# Supplementary note: mutations in a two-helix face against a calcium-binding protein

The most distinctive feature of this site is an exposed phenylalanine in a loop, beside a sheet edged with tyrosines and lysines. The target is a calcium-binding protein from the Rhizobium/Agrobacterium group; the binder is a 63-residue minibinder. All structures and binding outcomes here are computational estimates based on predicted interfaces, and none has been measured.

Target sequence: MSIKYTAGGYLGSGESNDVLVATGGAAHLDGGRGSDNLNGGKGDDILQGGKGNDYMYGGGGNDTFLWLASDVDGSTDKIFDFGGAGEASGDRLTFRGMGVDSTLNLVSHTAGVDGHVIYKYDLFDSNTGQHNYISIESVNGKPLTADDYAFYGSVPNAAV

Starting binder sequence: SEELQKRAKKMFKKIQKLWDELDQEDDQDQNQQGSGSTQARRKQLRAMYRDYLKLLEKLAEAQ

Structure prediction before any mutation:
């Protein structure tokens, strides 16, 4: 396990379990393979856990949590303190290169502390038949709506 | 700084273990409201992550 830093821009890690930390402006953190911890800090960041079970904190700003089709491998990813669920602005999920019938569906929820709610989502890529699960701690206690995520390169199938 | 790195890695491993345990328990008890014991453990997780972020900030300043 290593701890790597960027003041901004792209920071990738290889196939090990790593800690990635953005210390400045907008960054793109890419965990690659392994179970990674991504910490975005204050900027508007892109957090891409990659393959494996990843642990993500966007921090301040409006952050994007990114999955490519190649990142969908049956793992569970976790997001700490997702901001702005159900609102027109805030953090968001972005899915790229998946099949046209891909879906994001709520499968469970449980109460957190301080009015937070933990929501678990099933991400399904219709091209591969693969699933990822995404556990989100929602700061305002609301679930995601269609305003909080997008599928690029396919017709959205937003069944929330 | 090596001591801070070792401490940060150890803190994250504890955070990871607690987070995975809570997630696994949520899967078994789907759509349930939190219990008192899970609330205390979630409060612990939040406090641990906050302290962890402070430690990561200190390490970044030492780079």
């Amino acid at each position: 396990m290593s701890i790597k830093y960027t003041a901004g821009g792209y920071l990738g890690s290889g196939e090990s379990n790593d800690v990635l930390v953005a210390t400045g402006g907008a960054a793109h953190l890419d965990g690659g393979r392994g179970s990674d911890n991504l910490n975005g800090g204050k900027g508007d960041d892109i957090l891409q856990g990659g393959k494996g079970n990843d642990y993500m904190y966007g921090g301040g700003g409006n952050d994007t949590f990114l999955w490519l089709a190649s990142d969908v491998d049956g793992s569970t990813d976790k997001i700490f303190d997702f901001g702005g669920a159900g609102e027109a602005s805030g953090d968001r999920l972005t899915f790229r290169g998946m099949g046209v019938d891909s879906t994001l569906n709520l499968v469970s929820h449980t109460a957190g502390v301080d009015g937070h709610v933990i929501y678990k989502y099933d991400l399904f890529d219709s091209n591969t038949g693969q699933h990822n699960y995404i556990s989100i701690e929602s700061v305002n206690g609301k679930p995601l709506t269609a305003d909080d995520y997008a599928f690029y390169g396919s017709v959205p199938n937003a069944a929330v | 700084s090596e001591e801070l790195q070792k401490r940060a890695k150890k803190m994250f491993k504890k955070i990871q273990k607690l987070w995975d345990e809570l997630d696994q328990e949520d899967d078994q008890d789907q759509n349930q409201q939190g219990s008192g014991s899970t609330q205390a453990r979630r409060k612990q997780l939040r406090a641990m992550y906050r302290d962890y972020l402070k430690l990561l900030e200190k390490l970044a300043e030492a780079q």

The phenylalanine is Phe80 of the target. In the starting model, binder helix 1 (through Asp27) and helix 2 (from Gln39) lie across the sheet, and a loop joins them. Binder Trp19, Arg46 and Tyr49 all pack against Phe80. Binder Asp20 and Asp23 form salt bridges with target Lys78 and Lys120 respectively, while binder Leu53 and Leu56 cover Tyr57, Ile3 and neighbouring strand residues. Each trial below is compared with the baseline, the best design so far.

## Trial 1: Phe12Ile, Trp19Val, Gly34Val, Arg46Glu

The predicted outcome of isoleucine in place of Phe12, valine in place of Trp19, valine in place of Gly34 and glutamate in place of Arg46 for engagement of the target is a large loss. The starting design remains the baseline. There, helix 1 sets Phe12 on target Asn37 and Tyr55, and Trp19 on Tyr55, Lys78, Ile79 and Phe80. On helix 2, Arg46 forms salt bridges with target Asp81 and Glu137. The variant yields no reliable arrangement, so its new contacts are unknown. Glutamate probably repels those two acids, though the mutations are not separated.

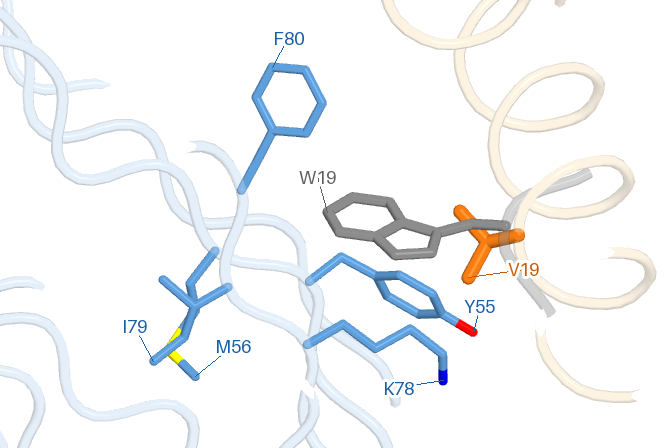
Binder valine in place of Trp19, laid onto the earlier design's pose (old side chain gray, new one orange, target residues blue), near target Tyr55, Lys78 and Phe80. Each close-up shows one of several predicted models, with close polar atoms joined by dashes; a bond that most other predictions lack is treated as absent in the text.

## Trial 2: Asp20Pro, Tyr49Phe, Leu53Phe, Leu59Arg

For this binder, proline in place of Asp20, phenylalanine in place of Tyr49, phenylalanine in place of Leu53 and arginine in place of Leu59 are together predicted to hinder binding severely. The baseline is unchanged. Asp20, on helix 1, hydrogen-bonds to target Tyr55 and bridges to Lys78. On helix 2, Tyr49 hydrogen-bonds to Asn37 and Asn39, Leu53 packs on Asn39 and Tyr57, and Leu59 only grazes Ile3 and Tyr5. No trustworthy pose emerges for the variant. Proline fits poorly inside a helix, which may contribute.

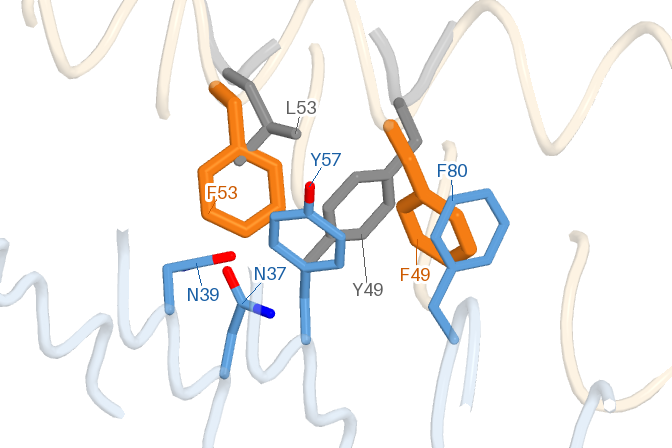
Binder phenylalanine in place of Tyr49 and of Leu53, laid onto the earlier design's pose, near target Asn37, Asn39, Tyr57 and Phe80.

## Trial 3: Lys13Gly, Gln30Arg, Arg46Gln, Tyr49Met

The computed binding call for glycine in place of Lys13, arginine in place of Gln30, glutamine in place of Arg46 and methionine in place of Tyr49 against the target is a large loss. The baseline stands. Gly13 gives up a contact with Met1, and Arg30, in the loop, finds no lasting partner. Gln46 keeps only Val113, while Met49 keeps Phe80 but loses Tyr57 and both asparagine hydrogen bonds. New packing by Gln5, Leu56 and Ala60 does not compensate. A likely factor is that uncharged glutamine cannot bridge to Asp81 or Glu137.

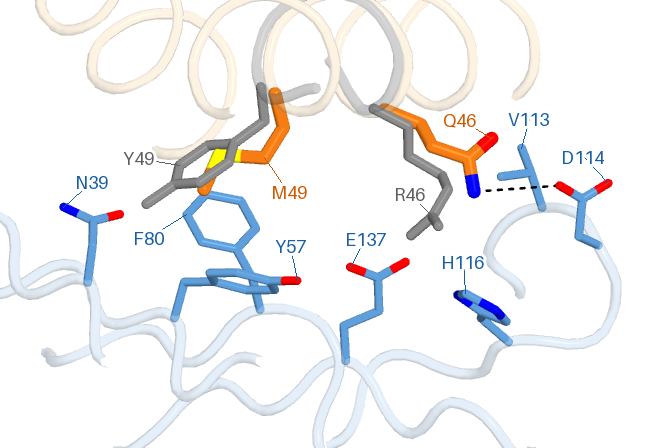
Binder glutamine in place of Arg46 and methionine in place of Tyr49, near target Phe80, Val113, His116 and Glu137.

## Trial 4: Trp19Met, Gly34Pro, Gln39Leu, Glu57Asp

According to the prediction, methionine in place of Trp19, proline in place of Gly34, leucine in place of Gln39 and aspartate in place of Glu57 make the binder better at holding the target. This plain gain makes the variant the new baseline. Met19 still covers Tyr55, Lys78 and Phe80. Loop residue Pro34 now packs on Ala111, which glycine merely brushed. Leu39 trades hydrogen bonds to the backbone of Ala111 and Gly112 for packing on Gly112. Leu45 gains Phe80, Arg46 loses its bridge to Asp81, and residue 57 touches nothing steadily. Added apolar contact may explain the gain, but no single mutation is isolated.

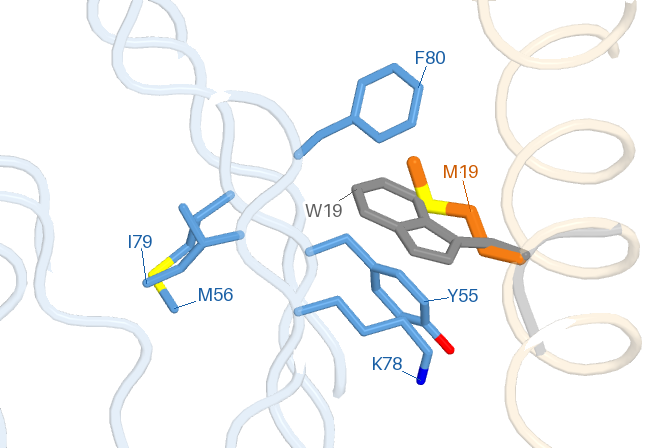
Binder methionine in place of Trp19, near target Tyr55, Lys78, Ile79 and Phe80.

## Trial 5: Phe12Ile, Gln32Arg, Leu45Trp, Leu53Phe

The predicted outcome of isoleucine in place of Phe12, arginine in place of Gln32, tryptophan in place of Leu45 and phenylalanine in place of Leu53 for engagement of the target is a large loss. The baseline is kept. In it, Phe12 packs on Asn37 and Tyr55, loop residue Gln32 hydrogen-bonds to His109, Leu45 lies on Phe80, and Leu53 covers Asn39 and Tyr57. The variant's placement is too uncertain to read. Tryptophan is much larger than leucine and may crowd the space beside Phe80.

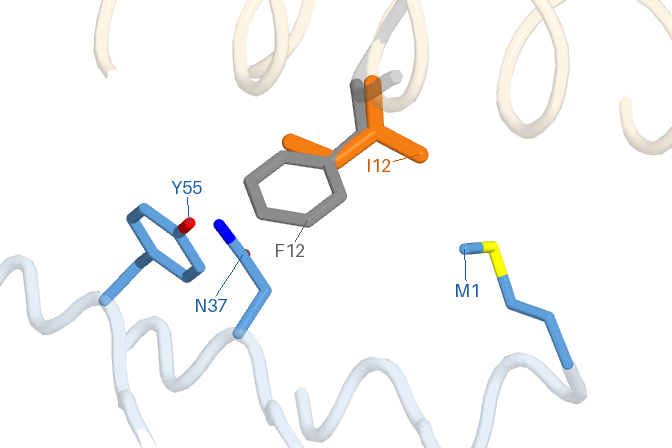
Binder isoleucine in place of Phe12, near target Met1, Asn37 and Tyr55.

## Trial 6: Lys9Glu, Asp23Lys, Asp26Ala, Tyr49Met

For this binder, glutamate in place of Lys9, lysine in place of Asp23, alanine in place of Asp26 and methionine in place of Tyr49 are together predicted to hinder binding strongly. The baseline does not move. On helix 1, Lys9 hydrogen-bonds to the backbone of Met1 and packs on Ile3, Asp23 bridges to Lys120 and packs on Lys78, and Asp26 packs on Thr110. The model cannot place the variant with confidence. Lysine at position 23 probably repels the two target lysines.

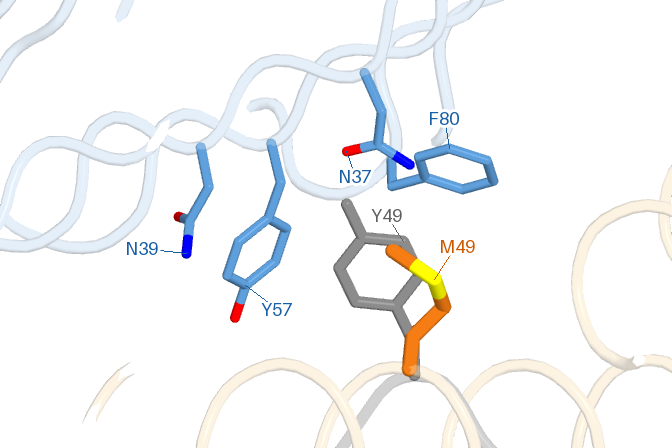
Binder methionine in place of Tyr49, near target Asn37, Asn39, Tyr57 and Phe80.

## Trial 7: Phe12Met, Met19Ile, Leu39Asn, Lys43Arg

The computed binding call for methionine in place of Phe12, isoleucine in place of Met19, asparagine in place of Leu39 and arginine in place of Lys43 against the target is a large loss. The baseline holds. Its Met19 covers Tyr55, Lys78 and Phe80, its Leu39 packs on Gly112, and its Lys43 just reaches Val113. With no dependable pose, the contacts do not explain the size of the drop, since three of the four replacements keep the general character of the original side chain.

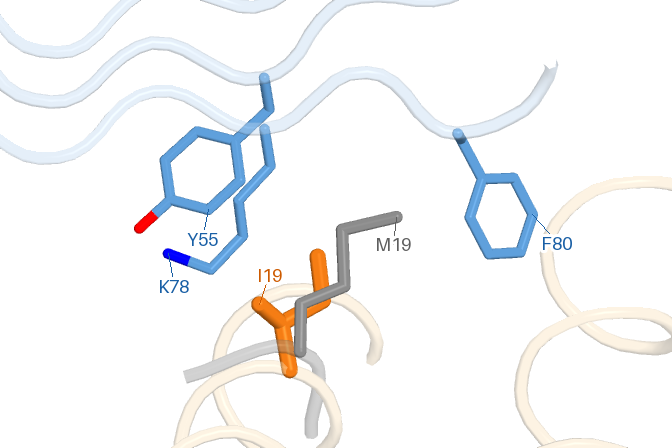
Binder isoleucine in place of Met19, laid onto the earlier design's pose, near target Tyr55, Lys78 and Phe80.

## Trial 8: Gln32Glu, Pro34Ser, Leu39His, Tyr49Phe

According to the prediction, glutamate in place of Gln32, serine in place of Pro34, histidine in place of Leu39 and phenylalanine in place of Tyr49 make the binder much worse at holding the target. The baseline stays. The residues replaced provide a hydrogen bond to His109, packing on Ala111, packing on Gly112, and hydrogen bonds to Asn37 and Asn39, in that order. The variant's pose is unresolved. Phenylalanine lacks the tyrosine hydroxyl and cannot make those asparagine hydrogen bonds, a plausible part of the loss.

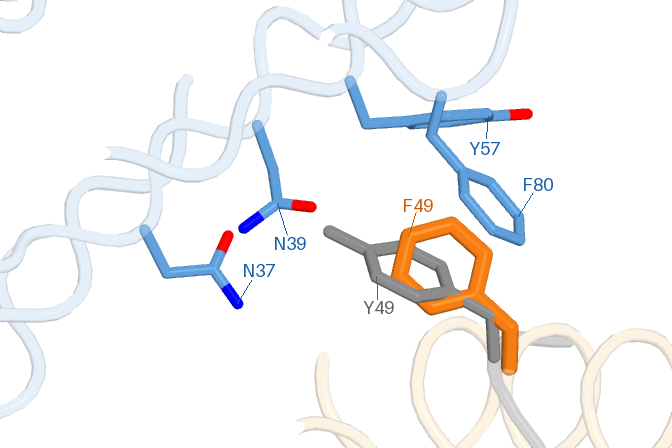
Binder phenylalanine in place of Tyr49, near target Asn37, Asn39, Tyr57 and Phe80.

## Trial 9: Met19Trp, Asp23Ala, Arg42Lys, Leu59Ile

The predicted outcome of tryptophan in place of Met19, alanine in place of Asp23, lysine in place of Arg42 and isoleucine in place of Leu59 for engagement of the target is essentially no change. The baseline is retained. Trp19 covers the same three residues as Met19. Ala23 loses the Lys120 bridge, but Lys42 keeps Ile118 and adds a hydrogen bond to the backbone of Ala111, and Ile59 packs on Tyr5. Asn31 gains His109, while Leu39 and Leu45 lose Gly112 and Phe80. Gains and losses may simply offset.

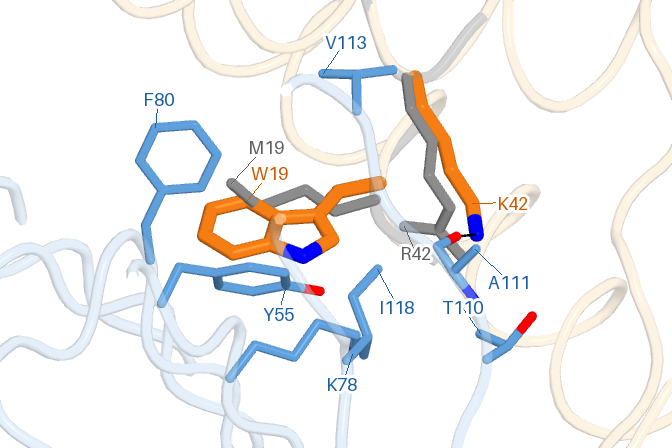
Binder tryptophan in place of Met19 and lysine in place of Arg42, near target Tyr55, Phe80, Ala111 and Ile118.

## Trial 10: Lys9Ile, Asp23Glu, Asp29Asn, Gln30Pro

For this binder, isoleucine in place of Lys9, glutamate in place of Asp23, asparagine in place of Asp29 and proline in place of Gln30 are together predicted to help binding. The gain is plain, and the variant becomes the baseline. Ile9 gives up a hydrogen bond to the backbone of Met1 but still packs on Met1 and Ile3. Glu23 keeps the Lys120 bridge and adds a hydrogen bond to Ser135. In the loop, Asn29 has no steady contact, Pro30 skims Ser108 and His109, and neighbouring Asn31 gains hydrogen bonds with His109. Glutamate's retained negative charge suits the lysines, though credit remains shared.

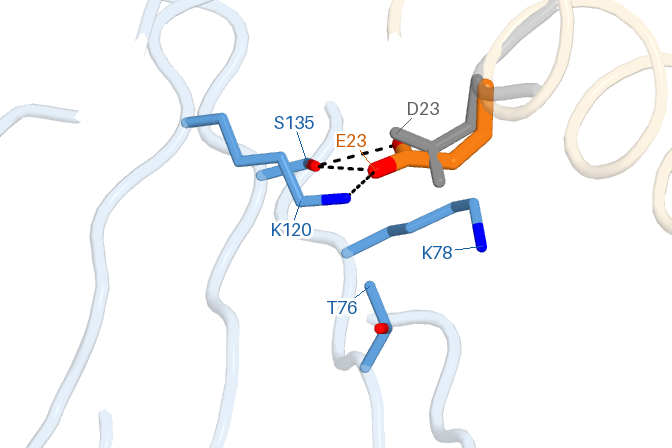
Binder glutamate in place of Asp23, near target Thr76, Lys78, Lys120 and Ser135.

## Trial 11: Asp27Leu, Leu53Ala, Leu56Thr, Leu59Ala

The computed binding call for leucine in place of Asp27, alanine in place of Leu53, threonine in place of Leu56 and alanine in place of Leu59 against the target is a large loss. The baseline persists. Leu27 loses the bridge to Lys120 and Ala53 loses Tyr57. Thr56 no longer packs on Ile3 and Val21, only grazing Tyr5 and Val21, and Ala59 just reaches Tyr5. Tyr49 also loses its hydrogen bond to Asn39. The smaller helix 2 side chains probably bury less apolar surface.

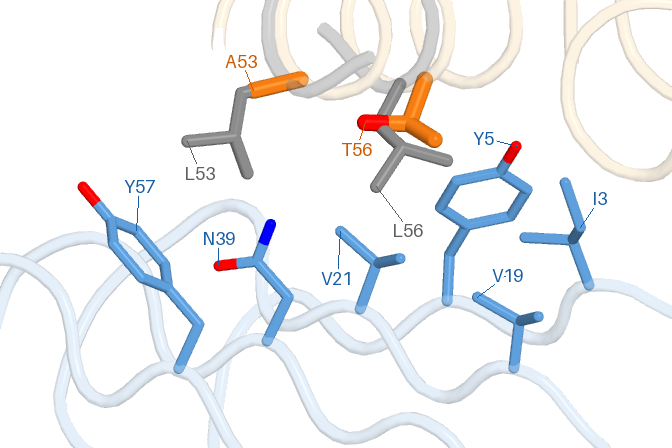
Binder threonine in place of Leu56 and alanine in place of Leu53, near target Ile3, Val21, Asn39 and Tyr57.

## Trial 12: Glu23Arg, Asn31Asp, Pro34Val, Tyr52Asp

According to the prediction, arginine in place of Glu23, aspartate in place of Asn31, valine in place of Pro34 and aspartate in place of Tyr52 make the binder much worse at holding the target. The baseline is preserved. The binder shifts to a different pose, where Arg23 packs on Ser35 and Tyr55 and hydrogen-bonds to Asn37 and to the backbone of Asp36 and Asn53. Asp31 loses His109, Val34 moves to Ile118, and Asp52 loses Asn37. Arginine's positive charge is probably unwelcome beside Lys78 and Lys120.

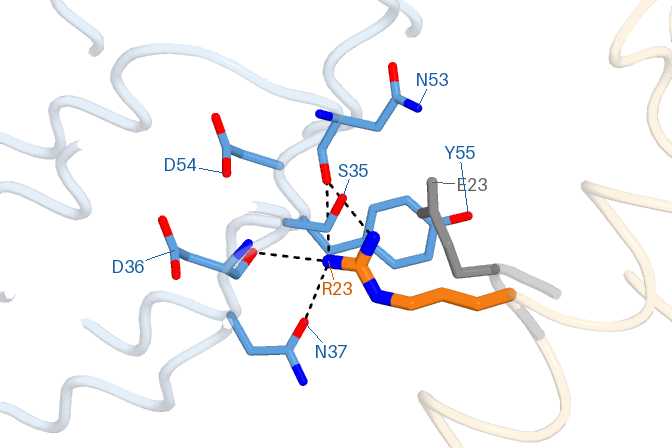
Binder arginine in place of Glu23, with the old binder laid onto the new pose, near target Ser35, Asp36, Asn37, Asn53 and Tyr55.

## Trial 13: Phe12Arg, Lys13Arg, Asp26Glu, Asn31Gln

The predicted outcome of arginine in place of Phe12, arginine in place of Lys13, glutamate in place of Asp26 and glutamine in place of Asn31 for engagement of the target is a large loss. The baseline remains. There, Phe12 packs on Met1, Asn37 and Tyr55, Lys13 grazes Met1, Asp26 packs on Thr110, and Asn31 hydrogen-bonds with His109. The new contacts cannot be read with confidence. A charged arginine is likely a poor substitute for an aromatic ring against Met1 and Tyr55.

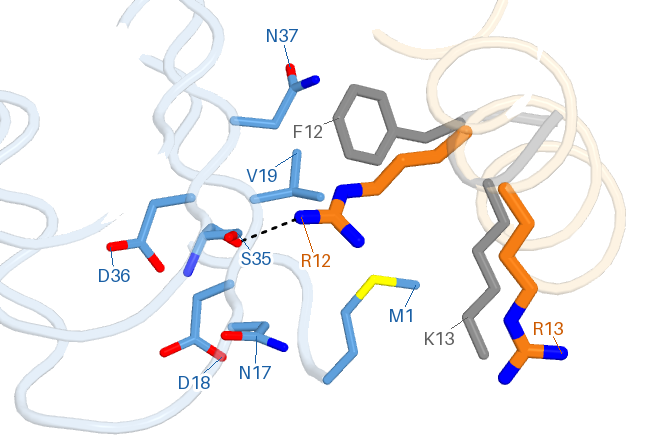
Binder arginine in place of Phe12 and of Lys13, near target Met1, Val19, Ser35 and Asn37.

## Trial 14: Lys13Val, Asp27Asn, Tyr52Phe, Leu53Tyr

For this binder, valine in place of Lys13, asparagine in place of Asp27, phenylalanine in place of Tyr52 and tyrosine in place of Leu53 are together predicted to hinder binding strongly. The baseline is not replaced. Val13 still grazes Met1, and Asn27 exchanges its Lys120 bridge for a hydrogen bond. Phe52 leaves Asn37 for Val19, whereas Tyr53 keeps Tyr57 and adds Asn39. Glu23 switches its bridge from Lys120 to Lys78 and loses Ser135. Losing the hydroxyl at position 52 may matter, since phenylalanine cannot hydrogen-bond to Asn37.

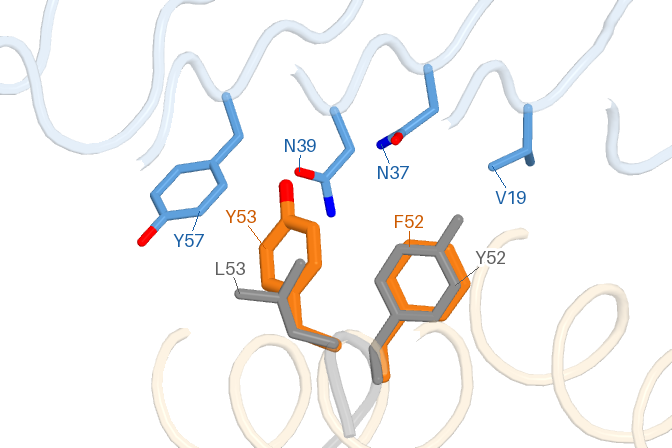
Binder tyrosine in place of Leu53 and phenylalanine in place of Tyr52, near target Val19, Asn37, Asn39 and Tyr57.

## Trial 15: Ile9Thr, Phe12Ile, Glu23Ala, Leu59Phe

The computed binding call for threonine in place of Ile9, isoleucine in place of Phe12, alanine in place of Glu23 and phenylalanine in place of Leu59 against the target is a large loss. The baseline continues. Thr9 loses Ile3, Ile12 keeps only Asn37, and Ala23 gives up its bridge and hydrogen bond. Phe59 does gain packing on Tyr5. The smaller side chains at positions 9 and 12 probably cover less apolar surface.

## Trial 16: Ala8Ser, Asp20Glu, Glu23Val, Leu39Gly

According to the prediction, serine in place of Ala8, glutamate in place of Asp20, valine in place of Glu23 and glycine in place of Leu39 make the binder much worse at holding the target. The baseline is maintained. Ala8 only grazes Ile3, but Asp20 serves Tyr55 and Lys78, Glu23 serves Lys120 and Ser135, and Leu39 packs on Gly112 and Val113. The variant has no settled pose. Uncharged valine cannot bridge to Lys120, which may contribute.

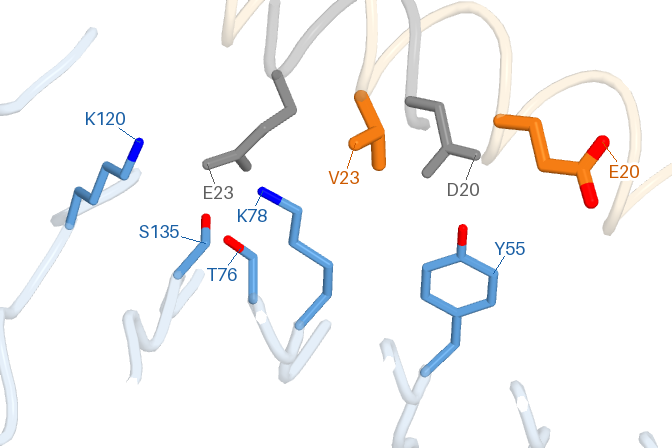
Binder valine in place of Glu23 and glutamate in place of Asp20, near target Tyr55, Lys78, Lys120 and Ser135.

## Trial 17: Gln33Ser, Arg42Asn, Arg46Lys, Leu56Met

The predicted outcome of serine in place of Gln33, asparagine in place of Arg42, lysine in place of Arg46 and methionine in place of Leu56 for engagement of the target is a large loss. The baseline is carried on. Gln33 has no steady contact, Arg42 packs on Ile118, and Leu56 packs on Ile3 and Val21. Arg46 bridges to Glu137, hydrogen-bonds to the backbone of Phe80, and packs on Val113 and His116. The variant's geometry is uncertain, and the contacts do not identify a cause: Lys46 even keeps the positive charge.

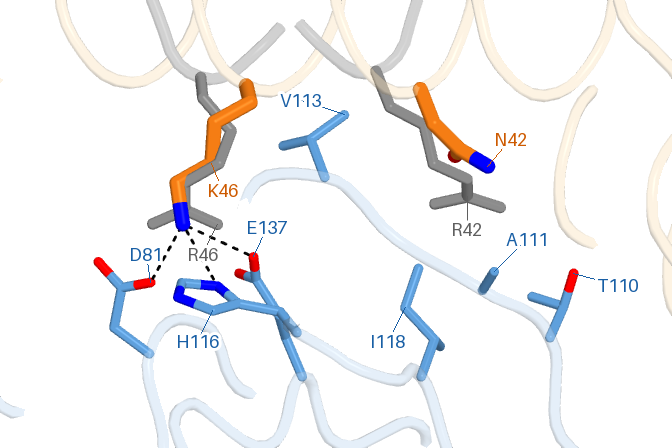
Binder lysine in place of Arg46 and asparagine in place of Arg42, near target Val113, His116, Ile118 and Glu137.

## Trial 18: Leu39Tyr, Arg42Leu, Tyr52Phe, Leu56Phe

For this binder, tyrosine in place of Leu39, leucine in place of Arg42, phenylalanine in place of Tyr52 and phenylalanine in place of Leu56 are together predicted to hinder binding strongly. The baseline is unaltered. The residues replaced, all on helix 2, pack on Gly112 and Val113, on Ile118, on Asn37 (with a hydrogen bond), and on Ile3 and Val21. No firm pose replaces them. The rings at positions 39 and 56 are bulkier than leucine and may not fit.

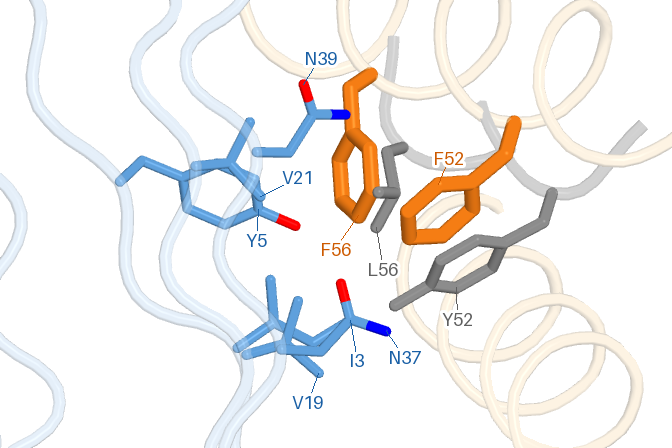
Binder phenylalanine in place of Leu56 and of Tyr52, near target Ile3, Val19, Val21 and Asn37.

## Trial 19: Phe12Tyr, Tyr52Met, Leu53Glu, Gln63Leu

The computed binding call for tyrosine in place of Phe12, methionine in place of Tyr52, glutamate in place of Leu53 and leucine in place of Gln63 against the target is a large loss. The baseline stays in place. Tyr12 hydrogen-bonds to Asn39 and packs on Val19, Asn37 and Tyr57, but leaves Met1 and Tyr55. Met52 loses Asn37, and Glu53 loses Tyr57. Leu63 gains Tyr5, yet Tyr49 loses both asparagine hydrogen bonds. Charged glutamate is probably a poor match for the Tyr57 ring.

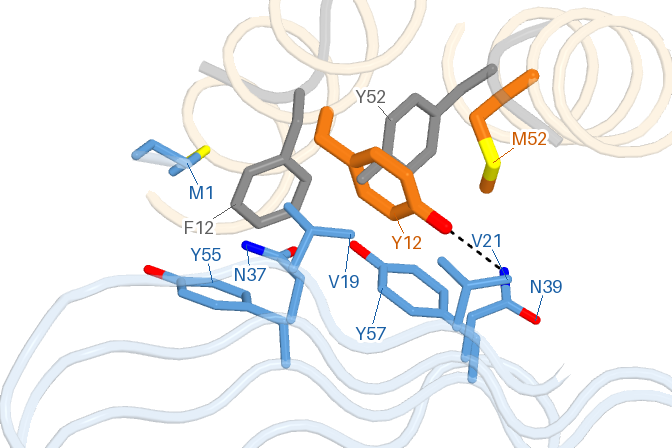
Binder tyrosine in place of Phe12 and methionine in place of Tyr52, near target Met1, Asn37, Asn39 and Tyr55.

## Final design and what this target wants

The best design overall is the one from Trial 10, which also carries the mutations of Trial 4. It is predicted to bind better than the start.

Final binder sequence: SEELQKRAIKMFKKIQKLMDELEQEDDQNPNQQPSGSTLARRKQLRAMYRDYLKLLDKLAEAQ

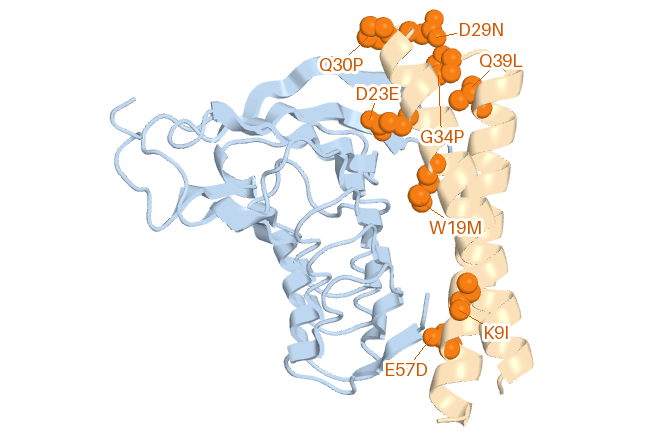
The whole final complex, target pale blue and binder pale orange, with side chains that differ from the start as orange spheres.

Because every trial combines four mutations, these lessons are tendencies in the predictions, not isolated effects. On helix 1, they favor an acid at position 23, facing Lys78 and Lys120. Glutamate appears in the best design, alanine is tolerated in one combination, and lysine or arginine appears only in large losses. Asp20 and Asp27 are also best kept. Phenylalanine is favored at position 12, where every replacement tried accompanies a large loss. At position 19, methionine and tryptophan both serve against Phe80, while valine and isoleucine occur only in failures. Isoleucine suits position 9, beside Met1 and Ile3.

In the loop, the predictions favor Asn31 near His109 and proline at position 34 near Ala111. On helix 2, they favor leucine at positions 39, 53 and 56, arginine at 46 to face Glu137, and tyrosine at 49 and 52 to hydrogen-bond with the target asparagines. Position 42 accepts lysine in a neutral combination. What to avoid is positive charge beside the target lysines, negative charge at position 46, and loss of the tyrosine hydroxyls.